# Fitting a nanobody to an acidic helical surface

How can a binder cover exposed hydrophobic side chains when they lie among carboxylates, which are costly to strip of water? This site on a MazG-type NTP pyrophosphohydrolase domain protein poses that problem.

Target sequence: MRHYELSIRPFRQVACDKEQALKPLEEAAEIYGAWQELIIHDGMTPDADARRAMLRDYVIDECVETIQAAVNMLAALTIEQGEIDMAIDRMDARNDMRGRF

Starting nanobody: QVQLQESGGGLVQPGGSLRLSCAASGFTGRVRFMYWVRQAPGEGREWVSVIQLKNGRKYYADSVKGRFTIARDNVKNTLYLLMDSLKSDDTAVYYCAAKGYDFLTLETFLHWGQGTQVTVSS

Computed backbone of the complex, before any changes:
């Protein structure tokens, strides 16, 4: 059973506003942008290994930034750890019922 | 609009060095990568080096690893390519390029400079 462990601190300054709420969308779109780069052949790549490593790093970085943005949004809602834990439990139960674990 | 202008090309002997510059203007903040790409006479374009602007990570084609260095001056908005131990095979027009992603339109964009000639003559 594979489990990833993440320890993400929210930013010191967060606000419950439109800009904060938009940030996760912005970061998630960059993940898609990195994936598009991987599939687009533009004739600039005589070294496919270097290009693949670059795009892999880009996807990893944007995934982590997306998680950070989501954590900041949670913090802007003045959330407590127990509320996060219950939300994860609900999500896990739902995914177990659907056979995804 | 993003505009890119290369300079620093010229004629150099094998084993010599050059520093190329790419002055950038009109950045929107959506540019994610900056590249050096070269094109030798009668050949297609060849990827040389790239820097990811967000984190400063740098990547090089195998043909130039250990000889070329990409660098960026964020204050001057200038991209550099430091070329050492030049060989005749490095003769080409060198282009600066900027690539980014517009998260509102979900479209990749790519802008090219005009190119600067590097000639390594034996």
């Amino acid at each position: 059973m594979r489990h990833y462990e993440l320890s993400i601190r929210p930013f010191r300054q967060v606000a419950c506003d439109k800009e904060q709420a938009l940030k996760p969308l912005e970061e998630a779109a960059e993940i898609y942008g990195a994936w598009q780069e991987l599939i687009i052949h533009d004739g600039m790549t005589p070294d496919a290994d270097a290009r693949r490593a670059m795009l892999r790093d880009y996807v990893i970085d944007e995934c982590v930034e997306t998680i950070q943005a989501a954590v900041n949004m949670l913090a802007a809602l003045t959330i407590e750890q127990g509320e996060i834990d219950m939300a994860i439990d609900r999500m896990d139960a739902r995914n177990d019922m659907r056979g995804r674990f | 609009q993003v505009q890119l202008q290369e300079s620093g090309g010229g004629l150099v002997q094998p084993g010599g060095s050059l520093r190329l510059s790419c002055a950038a203007s009109g950045f929107t903040g959506r540019v994610r990568f900056m590249y050096w790409v070269r094109q030798a006479p009668g050949e297609g374009r060849e990827w040389v080096s790239v820097i990811q602007l967000k984190n400063g990570r740098k990547y090089y084609a195998d043909s130039v690893k250990g000889r070329f260095t990409i660098a960026r001056d964020n204050v001057k908005n200038t991209l550099y390519l430091l070329m050492d131990s030049l060989k005749s095979d490095d003769t080409a027009v060198y282009y600066c390029a900027a690539k980014g992603y517009d998260f509102l339109t979900l479209e990749t964009f790519l802008h090219w400079g005009q190119g600067t000639q590097v000639t390594v003559s034996s």

All structures and binding effects here are computed predictions, not measurements. Numbering is sequential along each chain, not by antibody convention. Each step alters the template, the best design so far. Changed residues are always the nanobody's, and their contact partners the target's.

## Step 1

Tyr35 touches target Met44, while Tyr59 touches Met54 and hydrogen-bonds to Asp57. What follows from histidine in place of Tyr35 and leucine in place of Tyr59?

Prediction: The variant ranks higher and becomes the template. His35 retains Met44, while Leu59 loses the hydrogen bond but lies against Ala50, Arg51 and Met54. Broader nonpolar contact may outweigh that loss.

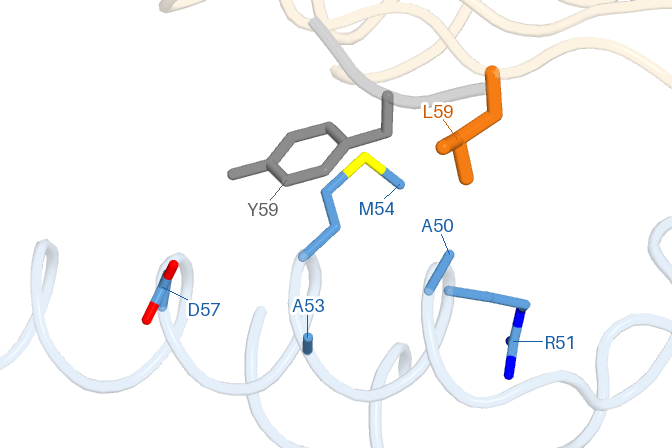
Leucine (orange) in place of Tyr59 (gray), near target Ala50, Arg51, Met54 and Asp57 (blue). These views use one predicted model apiece and draw its polar contacts as dashes; a bond that most other predictions lack is treated as absent in the text.

## Step 2

Arg57 touches target Met54 and pairs with Asp57; Lys99 pairs with Glu37. What about lysine in place of Arg57 and tyrosine in place of Lys99?

Prediction: The calculation strongly disfavors this pair. No reliable binding geometry emerges, perhaps because tyrosine cannot balance Glu37's charge.

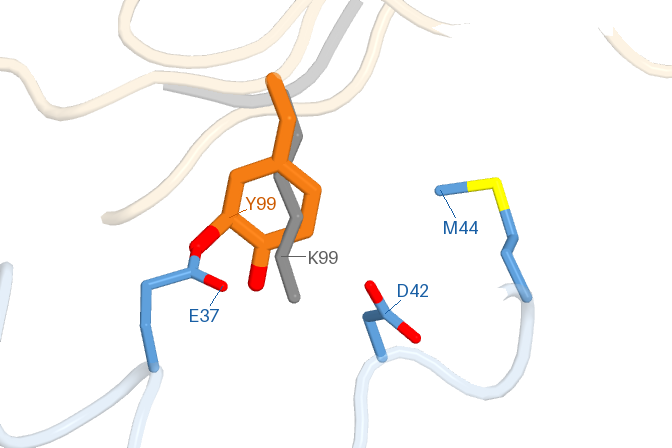
Tyrosine in place of Lys99, near target Glu37, Asp42 and Met44.

## Step 3

Phe33 contacts target Glu37, Met54, Leu55 and Tyr58; Phe103 contacts Glu26 and Ala29. How do tyrosine in place of Phe33 and histidine in place of Phe103 fare?

Prediction: Predicted binding is greatly reduced. The complex is uncertain, but burying a hydroxyl at position 33 could be costly.

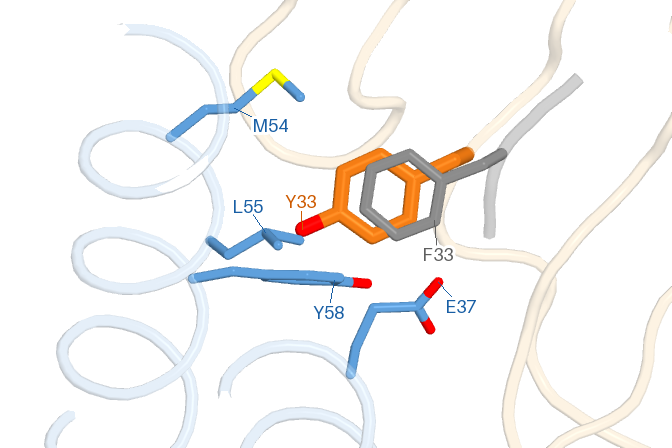
Tyrosine in place of Phe33, near target Glu37, Met54, Leu55 and Tyr58.

## Step 4

Gln52 and Leu59 both touch target Met54. What happens with proline in place of Gln52 and methionine in place of Leu59?

Prediction: The design ranks far lower and cannot be placed reliably. Proline might distort the CDR2 backbone.

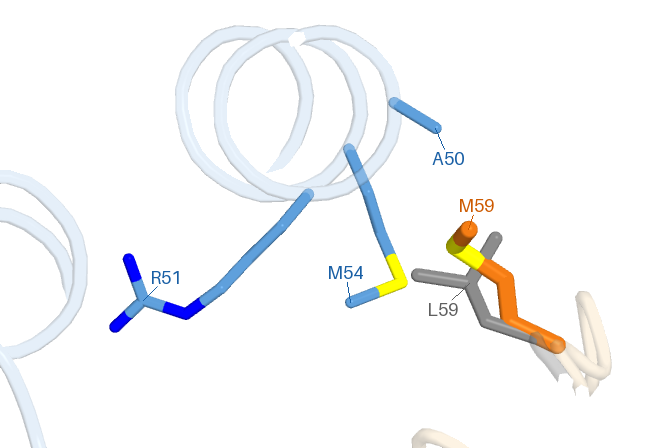
Methionine in place of Leu59, overlaid on the template's pose near target Ala50, Arg51 and Met54.

## Step 5

Arg32 pairs with target Glu30 and hydrogen-bonds to Tyr58; Gln52 touches Met54. What about lysine in place of Arg32 and arginine in place of Gln52?

Prediction: Predicted binding is improved, and both changes are kept. Lys32 preserves the Glu30 salt bridge. Arg52 rests against Met54 and Tyr58 and pairs with Asp61, plausibly helping by neutralizing another carboxylate.

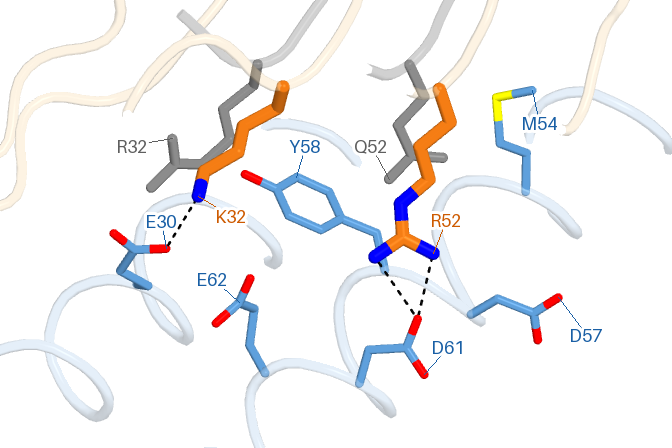
Lysine in place of Arg32 and arginine in place of Gln52, near target Glu30, Tyr58 and Asp61.

## Step 6

Phe33 covers target Met54, Leu55 and Tyr58; Leu106 grazes Ala29 and Gln36. How do leucine in place of Phe33 and tyrosine in place of Leu106 compare?

Prediction: They are predicted to be very damaging. Leu33 only brushes the target, and Tyr106 finds no lasting partner. Leucine probably underfills the ring's space.

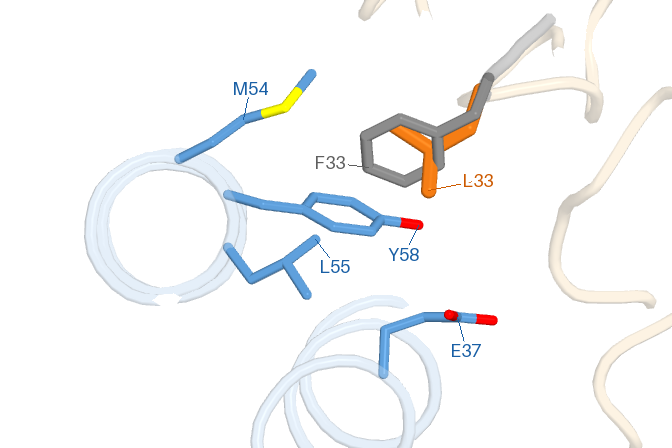
Leucine in place of Phe33, near target Met54, Leu55 and Tyr58.

## Step 7

Leu59 meets target Ala50, Arg51 and Met54; Phe103 meets Glu26. What follows from glutamine in place of Leu59 and leucine in place of Phe103?

Prediction: This variant ranks far lower, with no dependable pose. A polar amide may suit Leu59's largely nonpolar surroundings poorly.

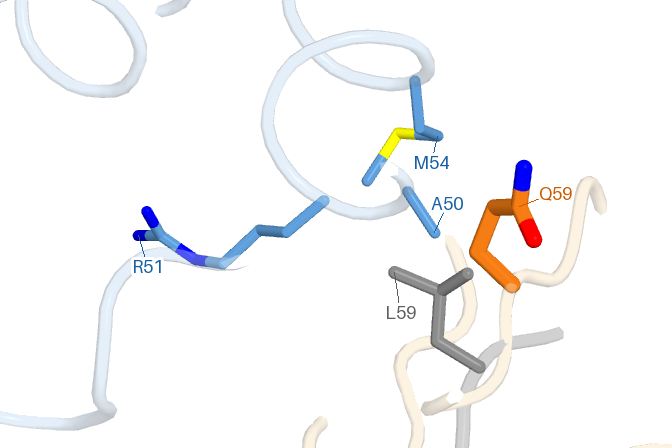
Glutamine in place of Leu59, near target Ala50, Arg51 and Met54.

## Step 8

Phe33 and Leu59 share target Met54. What happens with methionine in place of Phe33 and tyrosine in place of Leu59?

Prediction: Predicted binding is reduced. The nanobody shifts, Tyr59 regains its hydrogen bond to Asp57, and Met33 misses Leu55, suggesting poorer hydrophobic coverage.

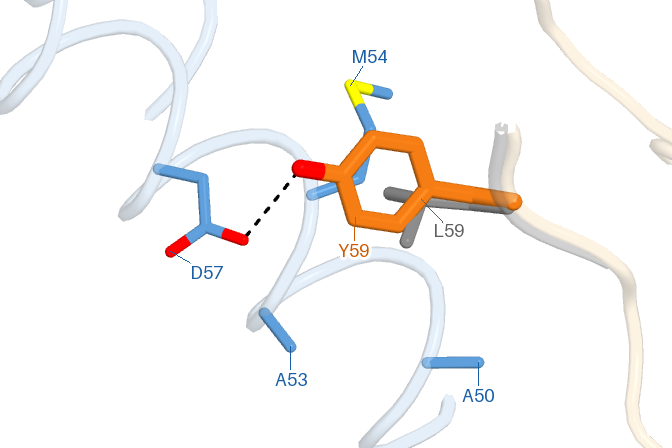
Tyrosine in place of Leu59, near target Met54 and Asp57, with the template overlaid on the new pose.

## Step 9

His35 skims target Met44, and Phe103 touches Glu26. What about aspartate in place of His35 and tyrosine in place of Phe103?

Prediction: The calculation disfavors them, although Asp35 pairs with Arg51 and Tyr103 hydrogen-bonds to Glu26. Adding negative charge near an acidic surface may cost more than these bonds return.

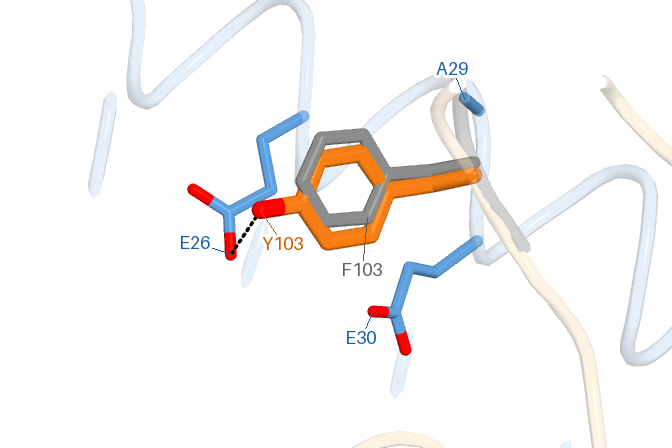
Tyrosine in place of Phe103, near target Glu26, Ala29 and Glu30.

## Step 10

Phe103 rests on target Glu26, while Leu110 grazes Met44. How do leucine in place of Phe103 and phenylalanine in place of Leu110 fare?

Prediction: The design ranks lower. Leu103 adds Ala29 and Glu30, and Phe110 settles against Met44, so the contacts do not explain the result.

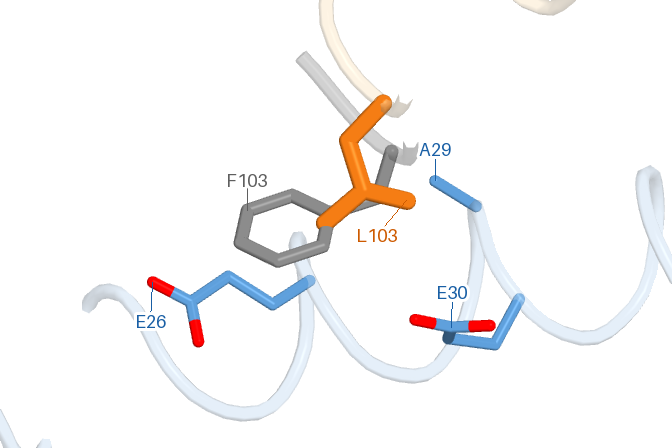
Leucine in place of Phe103, near target Glu26, Ala29 and Glu30.

## Step 11

His35 brushes target Met44; Lys54 touches Asp61 and pairs with Glu65. What follows from glutamate in place of His35 and threonine in place of Lys54?

Prediction: Predicted binding is sharply reduced. Glu35 pairs with Arg51, but Thr54 loses steady contact, and nanobody Asp62 approaches target Asp47. Charge repulsion is a plausible cause.

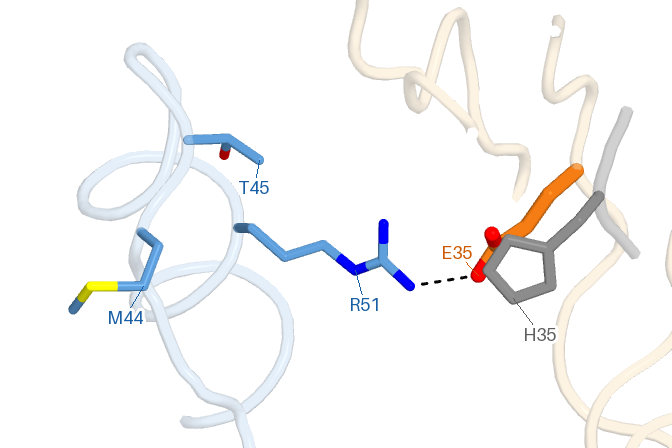
Glutamate in place of His35, near target Met44, Thr45 and Arg51.

## Step 12

Tyr101 touches target Ala29, Glu30 and Gly33, hydrogen-bonding to Ala29's backbone; Glu107 has no steady partner. What about phenylalanine in place of Tyr101 and lysine in place of Glu107?

Prediction: The pair is favored by the calculation and joins the template. Phe101 gives up the hydrogen bond and adds Tyr32, while Lys107 remains unpartnered. Better ring packing, long-range attraction or both could contribute.

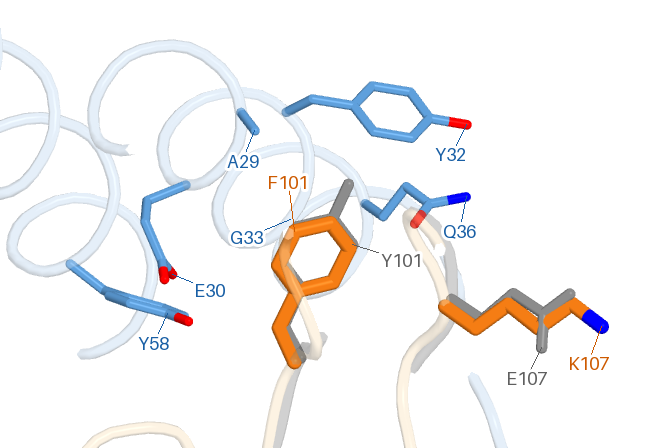
Phenylalanine in place of Tyr101 and lysine in place of Glu107, with target Ala29, Glu30, Tyr32 and Gly33.

## Step 13

Phe33 still covers target Met54, Leu55 and Tyr58, and Phe103 touches Glu26. How do tyrosine in place of Phe33 and methionine in place of Phe103 compare?

Prediction: They are strongly disfavored by the calculation, and the pose is uncertain. The echo of step 3 casts suspicion on Tyr33's hydroxyl.

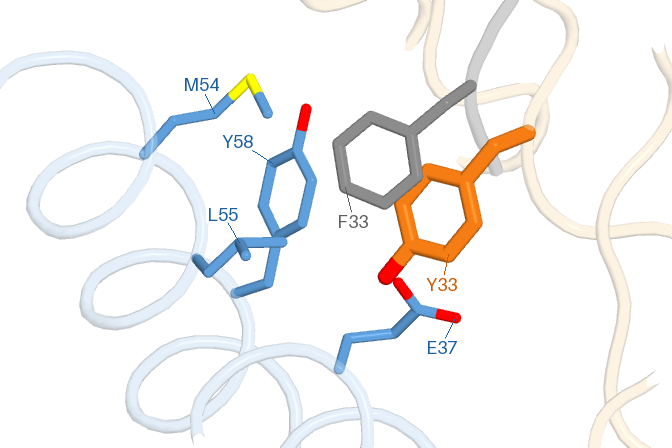
Tyrosine in place of Phe33, near target Met54, Leu55 and Tyr58.

## Step 14

Phe33 occupies that same patch, while Lys54 pairs with target Glu65. What happens with glycine in place of Phe33 and arginine in place of Lys54?

Prediction: The variant ranks far lower. Arg54 pairs with Glu62, but Gly33 holds no contact, and nanobody Arg52 trades Asp61 for Glu37. Removing the ring probably leaves a cavity.

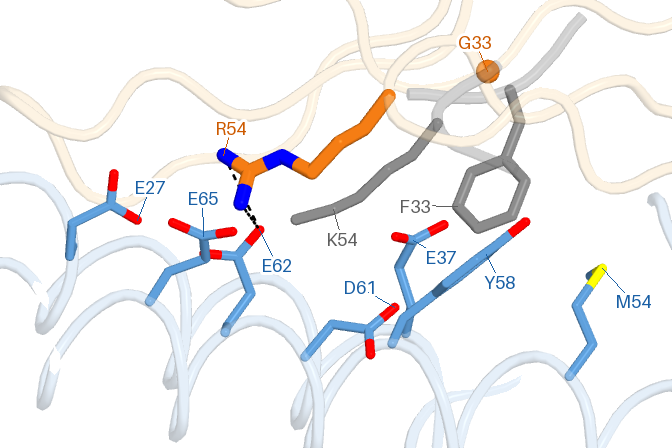
Glycine in place of Phe33 and arginine in place of Lys54, with target Met54, Tyr58, Glu62 and Glu65.

## Step 15

Phe33 and Leu59 both lie against target Met54. What follows from tyrosine in place of each?

Prediction: Predicted binding is greatly reduced. The nanobody shifts, and although Tyr59 hydrogen-bonds to Asp57, Tyr33 retains only Tyr58. The hydroxyl may push that ring off Met54 and Leu55.

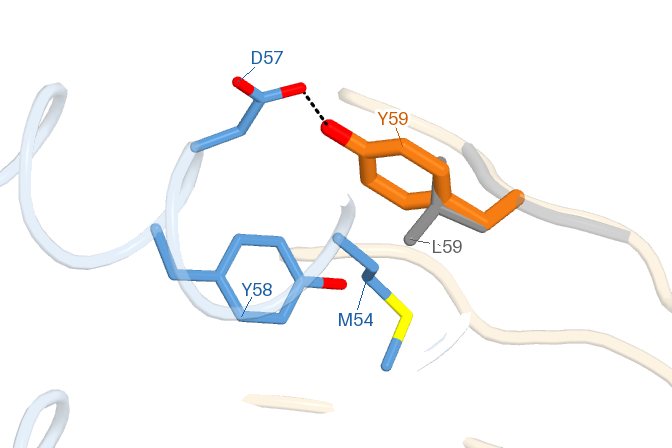
Tyrosine in place of Leu59, near target Met54, Asp57 and Tyr58, with the template overlaid on the new pose.

## Step 16

Phe33 spans target Met54, Leu55 and Tyr58; Lys99 bridges Glu37 and Asp42. What about leucine in place of Phe33 and asparagine in place of Lys99?

Prediction: The combination is predicted to be severely damaging. Leu33 keeps only Met54, and Asn99 touches Glu37 without either salt bridge. Both losses may matter.

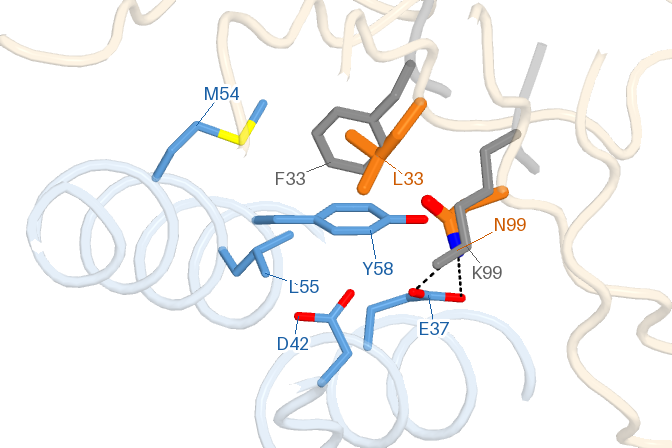
Leucine in place of Phe33 and asparagine in place of Lys99, near target Glu37, Asp42 and Met54.

## Step 17

Phe101 covers target Ala29, Glu30, Tyr32 and Gly33; Phe103 meets Glu26. How do leucine in place of Phe101 and isoleucine in place of Phe103 fare?

Prediction: The design ranks lower, despite wider contact by Ile103 and new salt bridges elsewhere. Leu101 reaches only Gly33, suggesting that a flat ring fits this helix face better.

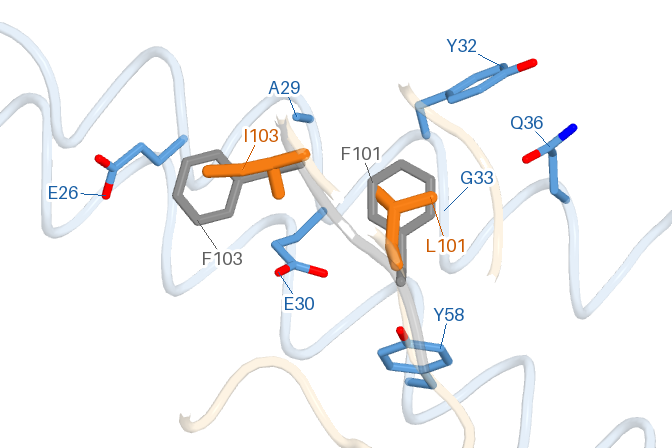
Leucine in place of Phe101 and isoleucine in place of Phe103, near target Glu26, Ala29, Tyr32 and Gly33.

## Step 18

Lys54 pairs with target Glu65, and Phe103 touches Glu26. What happens with asparagine in place of each?

Prediction: Predicted binding is essentially unchanged, and the template stays. Asn54 merely grazes Asp61, while Asn103 keeps Glu26 and hydrogen-bonds to Glu30, possibly offsetting the lost salt bridge.

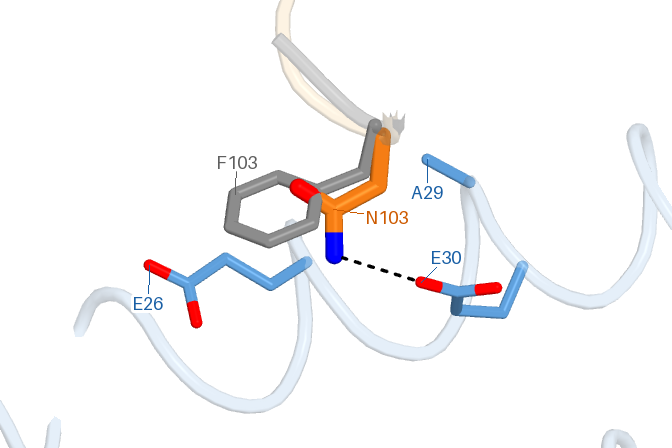
Asparagine in place of Phe103, near target Glu26, Ala29 and Glu30.

## What this target wants

The best design comes from step 12 and ranks far higher than the start, with a confidently modelled interface. It carries Lys32, His35, Arg52, Leu59, Phe101 and Lys107.

Final nanobody: QVQLQESGGGLVQPGGSLRLSCAASGFTGRVKFMHWVRQAPGEGREWVSVIRLKNGRKLYADSVKGRFTIARDNVKNTLYLLMDSLKSDDTAVYYCAAKGFDFLTLKTFLHWGQGTQVTVSS

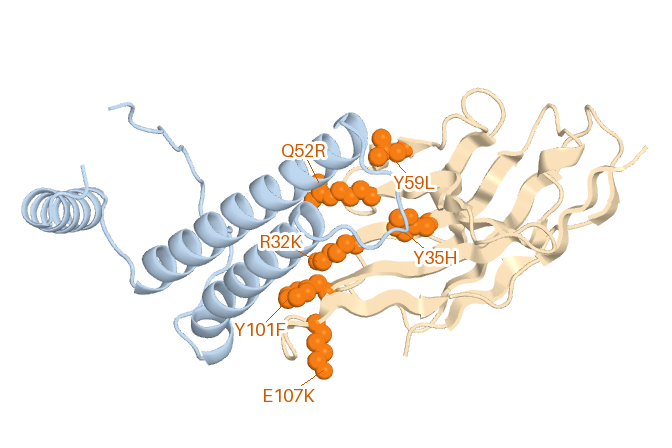
The final complex, with the target pale blue, the nanobody pale orange and side chains that differ from the start as orange spheres.

The predictions favor hydrophobic contacts bordered by positive charge. Nanobody Phe33 and Leu59 flank target Met54, Phe101 covers the helix around target Gly33, and nanobody His35, Trp47, Leu110 and Trp112 gather around target Met44. Nanobody Lys32, Arg52, Lys54 and Arg57 pair with target Glu30, Asp61, Glu65 and Asp57 respectively, while Lys99 engages target Glu37 and Asp42. Positions 54 and 103 allow some latitude, tolerating asparagine together.

Because the changes come in pairs, individual preferences remain inferences. Still, the predictions argue against replacing Phe33, removing Lys99's charge or Phe101's ring, and placing an acid at position 35, even one that gains a salt bridge.